# Interface replacements in a minibinder designed against GarA

The target is the bacterial glycogen accumulation regulator GarA.

Target sequence: MSSETVQMRTSPPTFAYLIVTKGAQAGSIFQLKPDTTTVGRSGTNDIRIDDPNVSGEHLRIRHESGEFTLIDLGSTNGTRVNGRQMHQHVLRHNDRVQIGDTILLFKKA

Starting binder sequence: SVDEQIAEVRAQLEANRRARERKTKIINKPVQKALDKLLATESKKEERKLAERQLYLTGIRNRMLRKFRRVRDRLERRLRELQEERRRQRA

Co-folded model of the target and the binder:
Amino acid sequence: MSSETVQMRTSPPTFAYLIVTKGAQAGSIFQLKPDTTTVGRSGTNDIRIDDPNVSGEHLRIRHESGEFTLIDLGSTNGTRVNGRQMHQHVLRHNDRVQIGDTILLFKKA
Amino acid sequence: SVDEQIAEVRAQLEANRRARERKTKIINKPVQKALDKLLATESKKEERKLAERQLYLTGIRNRMLRKFRRVRDRLERRLRELQEERRRQRA
Repeated sequence: MSSETVQMRTSPPTFAYLIVTKGAQAGSIFQLKPDTTTVGRSGTNDIRIDDPNVSGEHLRIRHESGEFTLIDLGSTNGTRVNGRQMHQHVLRHNDRVQIGDTILLFKKA
Repeated sequence: SVDEQIAEVRAQLEANRRARERKTKIINKPVQKALDKLLATESKKEERKLAERQLYLTGIRNRMLRKFRRVRDRLERRLRELQEERRRQRA
């Protein structure tokens, strides 16, 4: 199944989602993988962001024991979480992640 | 002439861009409305239903955008070929 498939009929523990709230893909929903999810402009990422100001390989989100850690991969324009530039950040429910002109809302079930 | 062909491809690129922008404005309205409802709900059952609607609407938008992108890529390739031909004719 694609990373955009949302199957809300199941409530497994530790599922998390990114919702695009601003940008060219506003309204899109992406389920995070069980271990590591890559995000960037390149089609090789698990989540492709169609934004010229996003790096080809911009960030990754590592999941370990129910904790999701955002790691910026040396992006050109940086990664902001709730308005603050971060290289690494443990995501909390409703954190707003900005890369380029795209804003992603982190949802943890 | 090659100059006339270049002008035609540039006009087609502009027409494709304008059409994409018009249709994006149209589809983005229901996409945003559906998103607003999804983000406002507190019901898990309603959230699942609204998320499915969100996926459906953005799927339509993605298919539309992919079609415009394919046309743009083909026209840009043809433009590069014509520009190369024109350089050879002027040398």

All structures here are predicted, and every binding outcome is computed from them rather than measured.

## The central face of the binder helices

Round 1 applies A51Q+Q54M+T58A to helix 2 of the starting binder. Ala51 grazes target Ile29, Gln54 rests against Ile29 and hydrogen-bonds to the target Gly27 backbone, and Thr58 brushes target Gly27 and Ser28. The mutant is classified as affinity-reducing in the prediction. No reliable pose emerges. Methionine cannot reproduce the amide's hydrogen bond, which may contribute, but no replacement is tested separately.

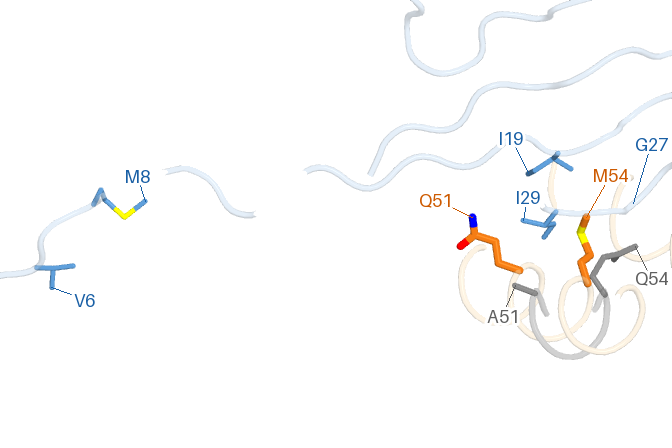
A51Q and Q54M beside target Ile19, Gly27 and Ile29, with old side chains gray, new ones orange and target residues blue. Dashes in these pictures mark polar contacts in a single prediction; the text follows the consensus of the predictions, so the two can differ.

Round 2 makes L39Y in helix 1, where leucine lightly contacts target Ile19, Thr21, Leu105 and Lys107. What L39Y produces is much weaker predicted binding. The binder cannot be placed with confidence, possibly because the larger, rigid ring fits poorly against these target strands.

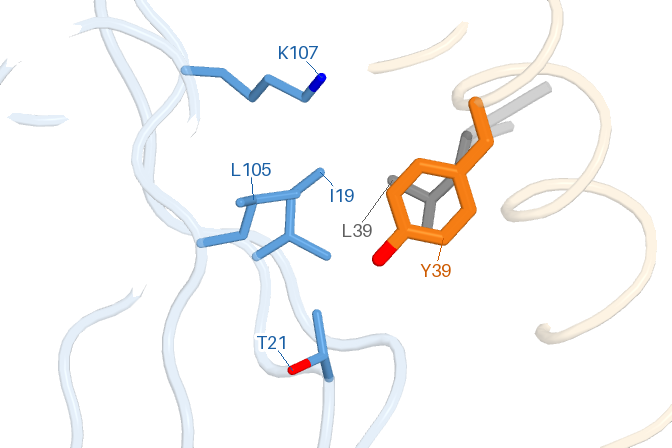
L39Y near target Ile19, Thr21, Leu105 and Lys107.

Round 3 combines Q54H+T58N+R61Q in helix 2. Gln54 and Arg61 hydrogen-bond to the target backbone at Gly27 and Ala26, respectively, while Thr58 makes slight contact between them. The computed verdict is strongly detrimental. The pose is uncertain, and disturbing both backbone bonds together is a plausible cause.

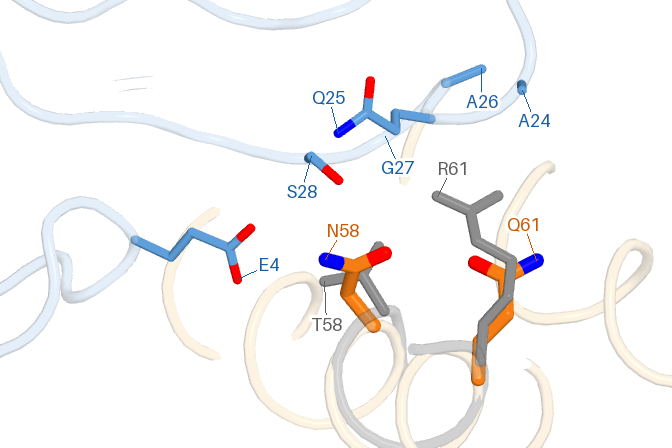
T58N and R61Q, overlaid on the earlier design's pose, near target Ala24 to Ser28.

## Along helix 2

Round 4 introduces E47R at a glutamate with no persistent target contact. The variant is modelled as a compromised binder relative to the current lead, still the starting design. It has no dependable pose, and the contacts do not explain the cost of this charge reversal.

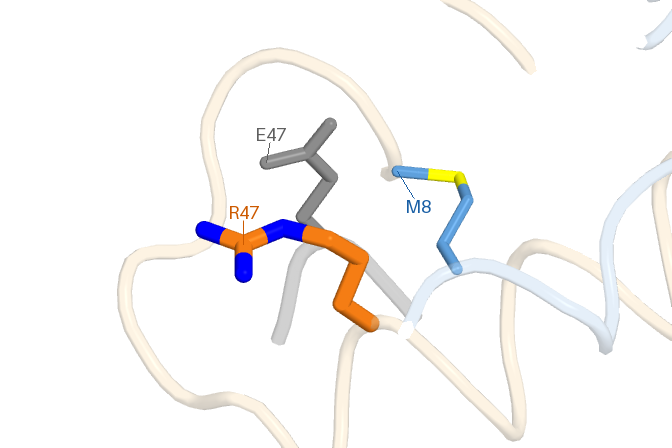
E47R near target Met8.

Round 5 makes E52P at another helix 2 glutamate without a regular partner on GarA. Its predicted classification is affinity-reducing. No trustworthy complex results. Proline lacks the backbone amide hydrogen that a helix needs, so it probably distorts the segment carrying binder Gln54.

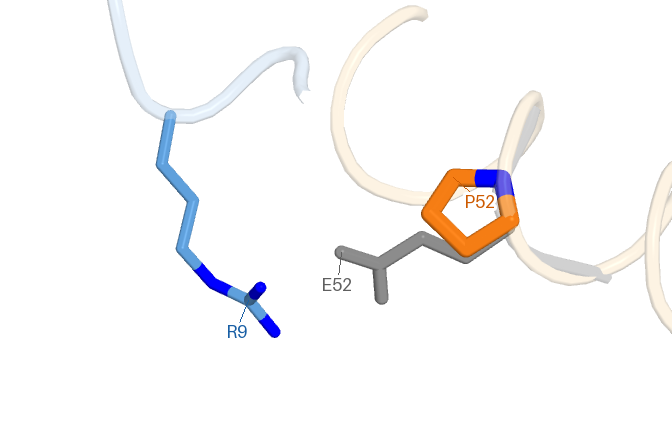
E52P, overlaid on the earlier design's pose, near target Arg9.

Round 6 tests R61E, replacing the arginine that hydrogen-bonds to the target Ala26 backbone. The replacement produces weaker modelled binding. The pose is unresolved. Glutamate cannot donate a hydrogen bond to a backbone carbonyl as arginine can, which is a likely reason.

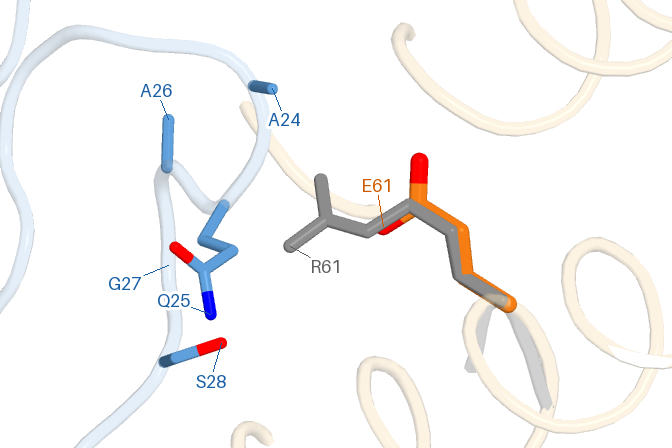
R61E, overlaid on the earlier design's pose, near target Ala24 to Ser28.

Round 7 applies L35N+Q54L+R61V. Leu35 in helix 1 lies against target Ile19, while Gln54 and Arg61 supply the bonds to the target backbone. The predicted verdict is severely detrimental. No convincing placement is found. The set makes a nonpolar contact polar and removes both hydrogen-bonding side chains, and any of these changes could be responsible.

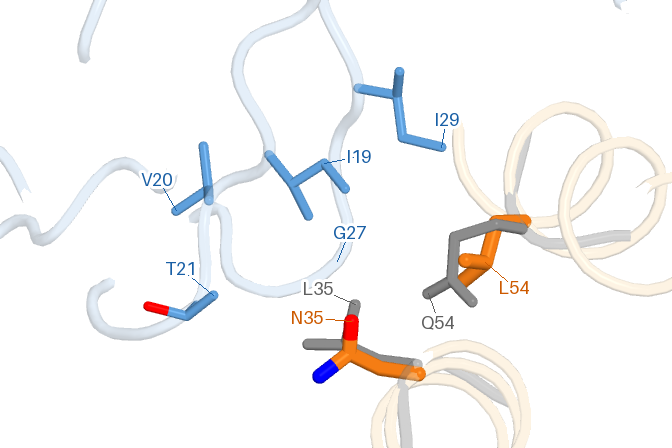
L35N and Q54L, overlaid on the earlier design's pose, near target Ile19, Thr21, Gly27 and Ile29.

Round 8 makes R48I at binder Arg48, which has no sustained contact with GarA. The variant behaves as an improved binder in the prediction and becomes the current lead. Ile48 makes no lasting contact either, but binder Leu39 now settles against target Thr21. The benefit appears indirect, perhaps arising from how the helices sit together.

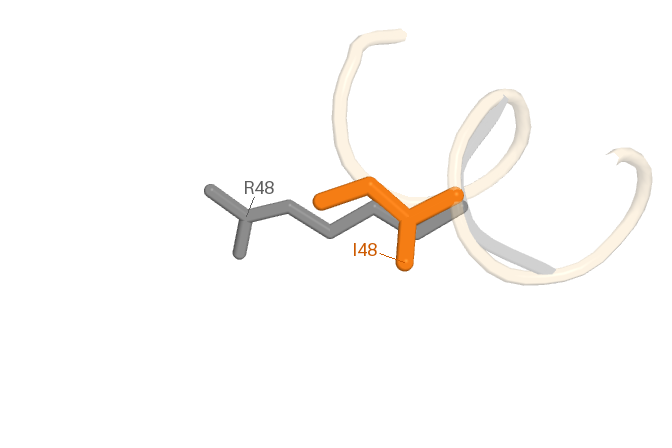
R48I, with the old binder overlaid on the new pose and no target residue close enough to draw.

Round 9 adds L55M, where leucine skims target Thr5, Val6, Met8 and Ile29. The computed classification is affinity-enhancing, and the replacement is carried forward. Met55 presses against target Ile29, suggesting that its longer, flexible side chain reaches this nonpolar surface more readily.

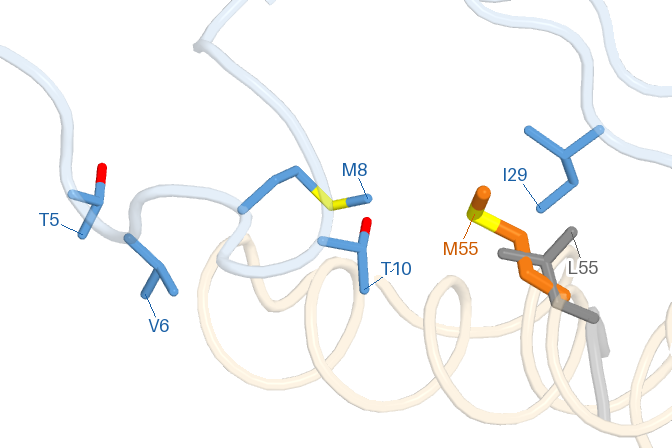
L55M near target Thr5, Val6, Met8, Thr10 and Ile29.

## The margins of the interface

Round 10 introduces Q32E+R69Y+R72I, the first in helix 1 and the others in helix 2. None of the old residues engages GarA consistently. What the combination produces is tighter predicted binding, and it becomes the current lead.

Tyr69 lies against target Arg48 and Asp50 and hydrogen-bonds to the latter, while Glu32 grazes target Ala26 and Ile72 brushes target Arg48. Binder Arg17 now meets target Pro52, and binder Arg20 and Asp73 form salt bridges with target Asp50 and Arg48, respectively. Removing two arginines may ease repulsion from target Arg48, although the gain cannot be assigned to one replacement.

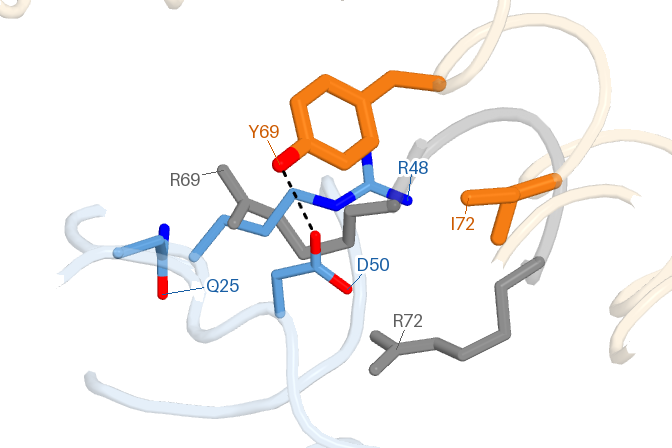
R69Y and R72I near target Gln25, Arg48 and Asp50, with the old binder overlaid on the new pose.

Round 11 tests R61I+Y69Q+E76Q in helix 2. Arg61 now leans on target Gln25 and hydrogen-bonds to Ser28 and the Gln25 and Ala26 backbone. Tyr69 engages target Arg48 and Asp50, and Glu76 forms a salt bridge with target Arg41. The modelled verdict is strongly detrimental.

The pose shifts, leaving Ile61 just touching target Ser28, Gln69 skimming target Arg48 and Gln76 without a partner. New packing appears at target Tyr17, Ile19 and Gly27, but binder Asp73 loses its salt bridge. The combined polar losses probably outweigh that packing.

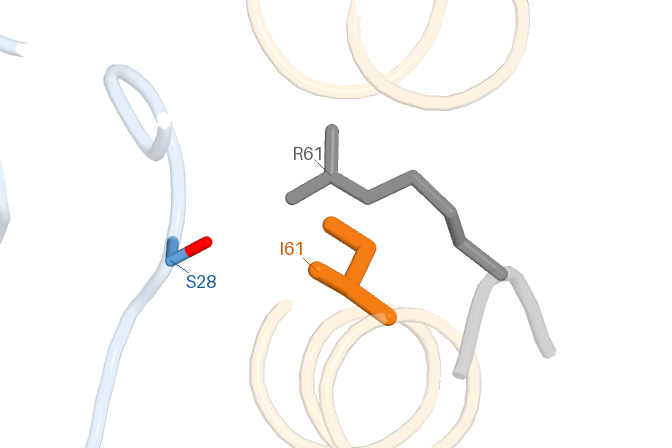
R61I near target Ser28, with the old binder overlaid on the new pose.

Round 12 makes K23A at a helix 1 lysine with no stable target contact. The variant is predicted to be a severely compromised binder. Ala23 also lacks a partner, yet the binder moves, gaining packing through its Val31, Leu35 and Ile48 and losing some through its Arg17, Gln54 and Thr58. Direct contacts do not explain the shift.

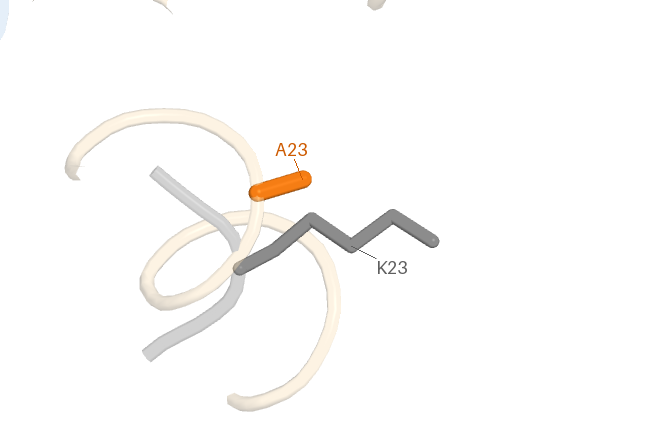
K23A, with no target residue near enough to show.

## Around target Ala26 and Gly27

Round 13 introduces V31I in helix 1, where valine lightly touches target Ala26 and Gly27. The mutant is computed to be strongly affinity-reducing. Ile31 keeps the same faint contacts, while binder Arg17 and Glu76 lose target Pro52 and Arg41, respectively. The local contacts offer no reason why one added carbon costs so much.

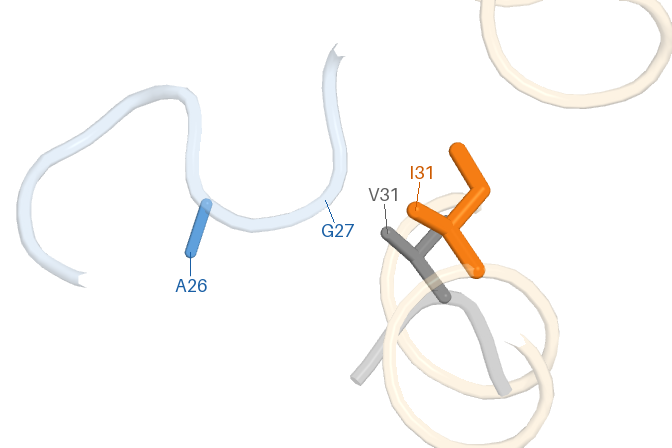
V31I beside target Ala26 and Gly27.

Round 14 tests R61Y at the arginine bonded to target Gln25, Ala26 and Ser28. The replacement produces much weaker computed binding. Tyr61 finds no regular partner, and the shifted binder gains packing at target Tyr17. Target Gly27 now rests against binder Val31 instead of Gln54 and Thr58. A rigid ring presumably cannot match arginine's flexible reach and multiple hydrogen-bond donors.

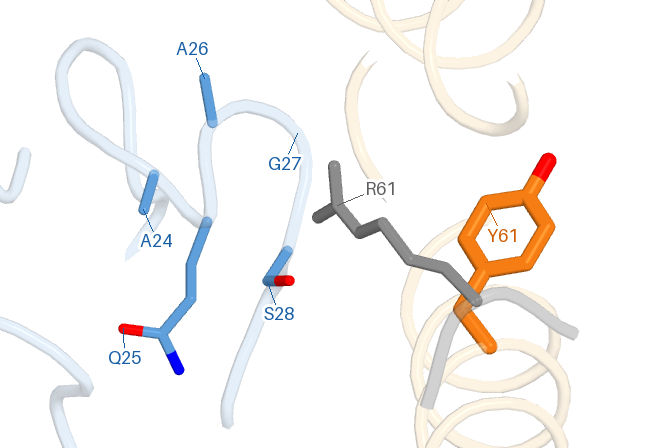
R61Y near target Ala24 to Ser28.

Round 15 combines V31L+A51M+Q54N. Val31 brushes target Ala26 and Gly27, Ala51 grazes target Ile29, and Gln54 rests on target Gly27 and Ile29 while bonding to the Gly27 backbone. The predicted verdict is beneficial, and all three replacements enter the current lead.

Leu31 sits against target Gly27, Met51 spans target Tyr17, Ile19, Ile29 and Lys107, and Asn54 preserves the backbone bond. Binder Leu38 and Met55 gain packing at target Ile19 and Tyr17, respectively, and binder Glu47 forms a salt bridge with target Lys107. Binder Arg61 gives up its bonds to target Gln25 and Ala26. Fuller coverage of the nonpolar strand surface may explain the gain, though no replacement is isolated.

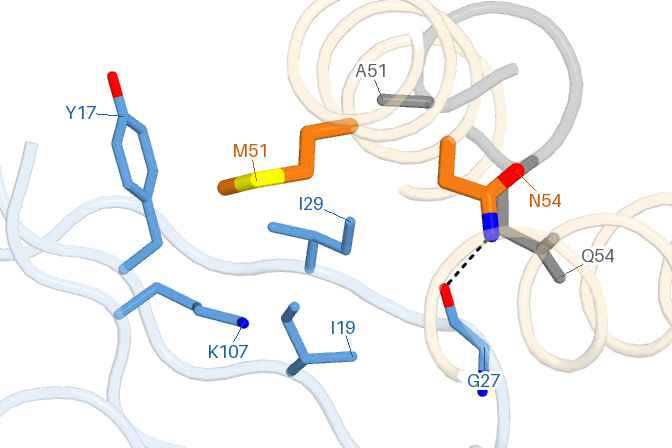
Q54N and A51M near target Tyr17, Ile19, Gly27, Ile29 and Lys107.

Round 16 makes L35K in helix 1, where leucine nestles against target Thr21, Ala26 and Gly27. The variant behaves as a heavily compromised binder in the model. Lys35 hydrogen-bonds to the target Thr21 backbone and still contacts Gly27, but the salt bridge to target Lys107 disappears, along with some packing at target Tyr17 and Phe30. The new bond probably cannot repay the cost of partly burying a charge.

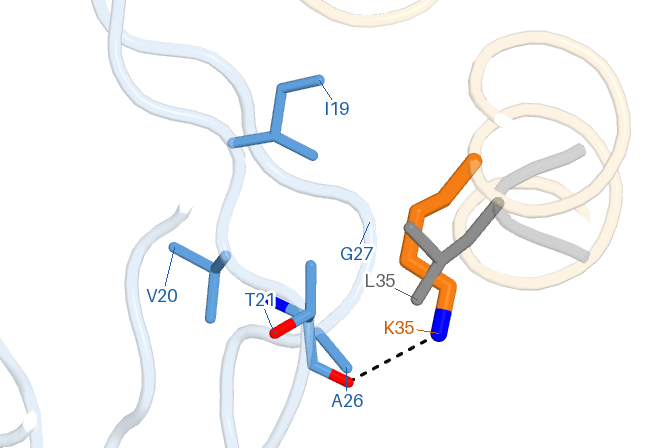
L35K near target Ile19, Val20, Thr21, Ala26 and Gly27.

## The whole interface

The best design overall comes from round 15. It carries V31L+Q32E+R48I+A51M+Q54N+L55M+R69Y+R72I, has a confidently modelled interface and is predicted to bind far better than the start.

Final binder sequence: SVDEQIAEVRAQLEANRRARERKTKIINKPLEKALDKLLATESKKEEIKLMERNMYLTGIRNRMLRKFYRVIDRLERRLRELQEERRRQRA

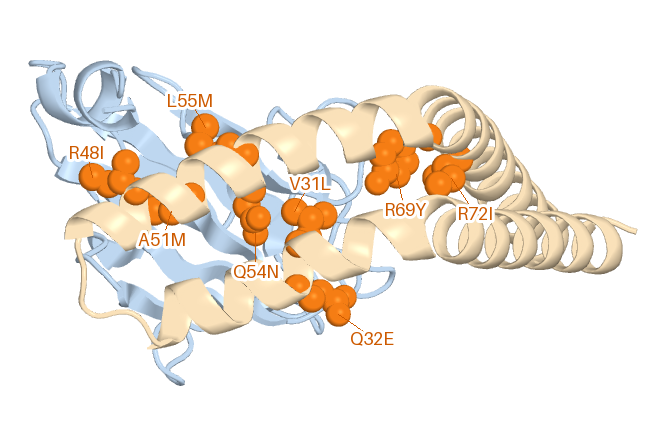
The final complex, with GarA pale blue, the binder pale orange and side chains that differ from the start as orange spheres.

The predictions favor nonpolar coverage of target Tyr17, Ile19, Thr21, Gly27 and Ile29, using leucines at binder positions 31, 35, 38 and 39 and methionines at 51 and 55. Alongside these, they favor side chains that hydrogen-bond to exposed backbone: binder Asn54, Thr58 and Arg61 reach target Gly27, Ile29 and Ala24, respectively. At the charged margin, the preferred design pairs binder Arg20, Asp73 and Glu76 with target Asp50, Arg48 and Arg41, and lays binder Tyr69 against target Arg48.

In the binder, the predictions disfavor lysine at 35, tyrosine at 39, isoleucine at 31, arginine at 47 and proline at 52. Every variant lacking Arg61 fares worse, as does every variant lacking an amide at 54, although that position is never changed alone. They also favor keeping binder Lys23 over alanine, even though it has no consistent contact with GarA.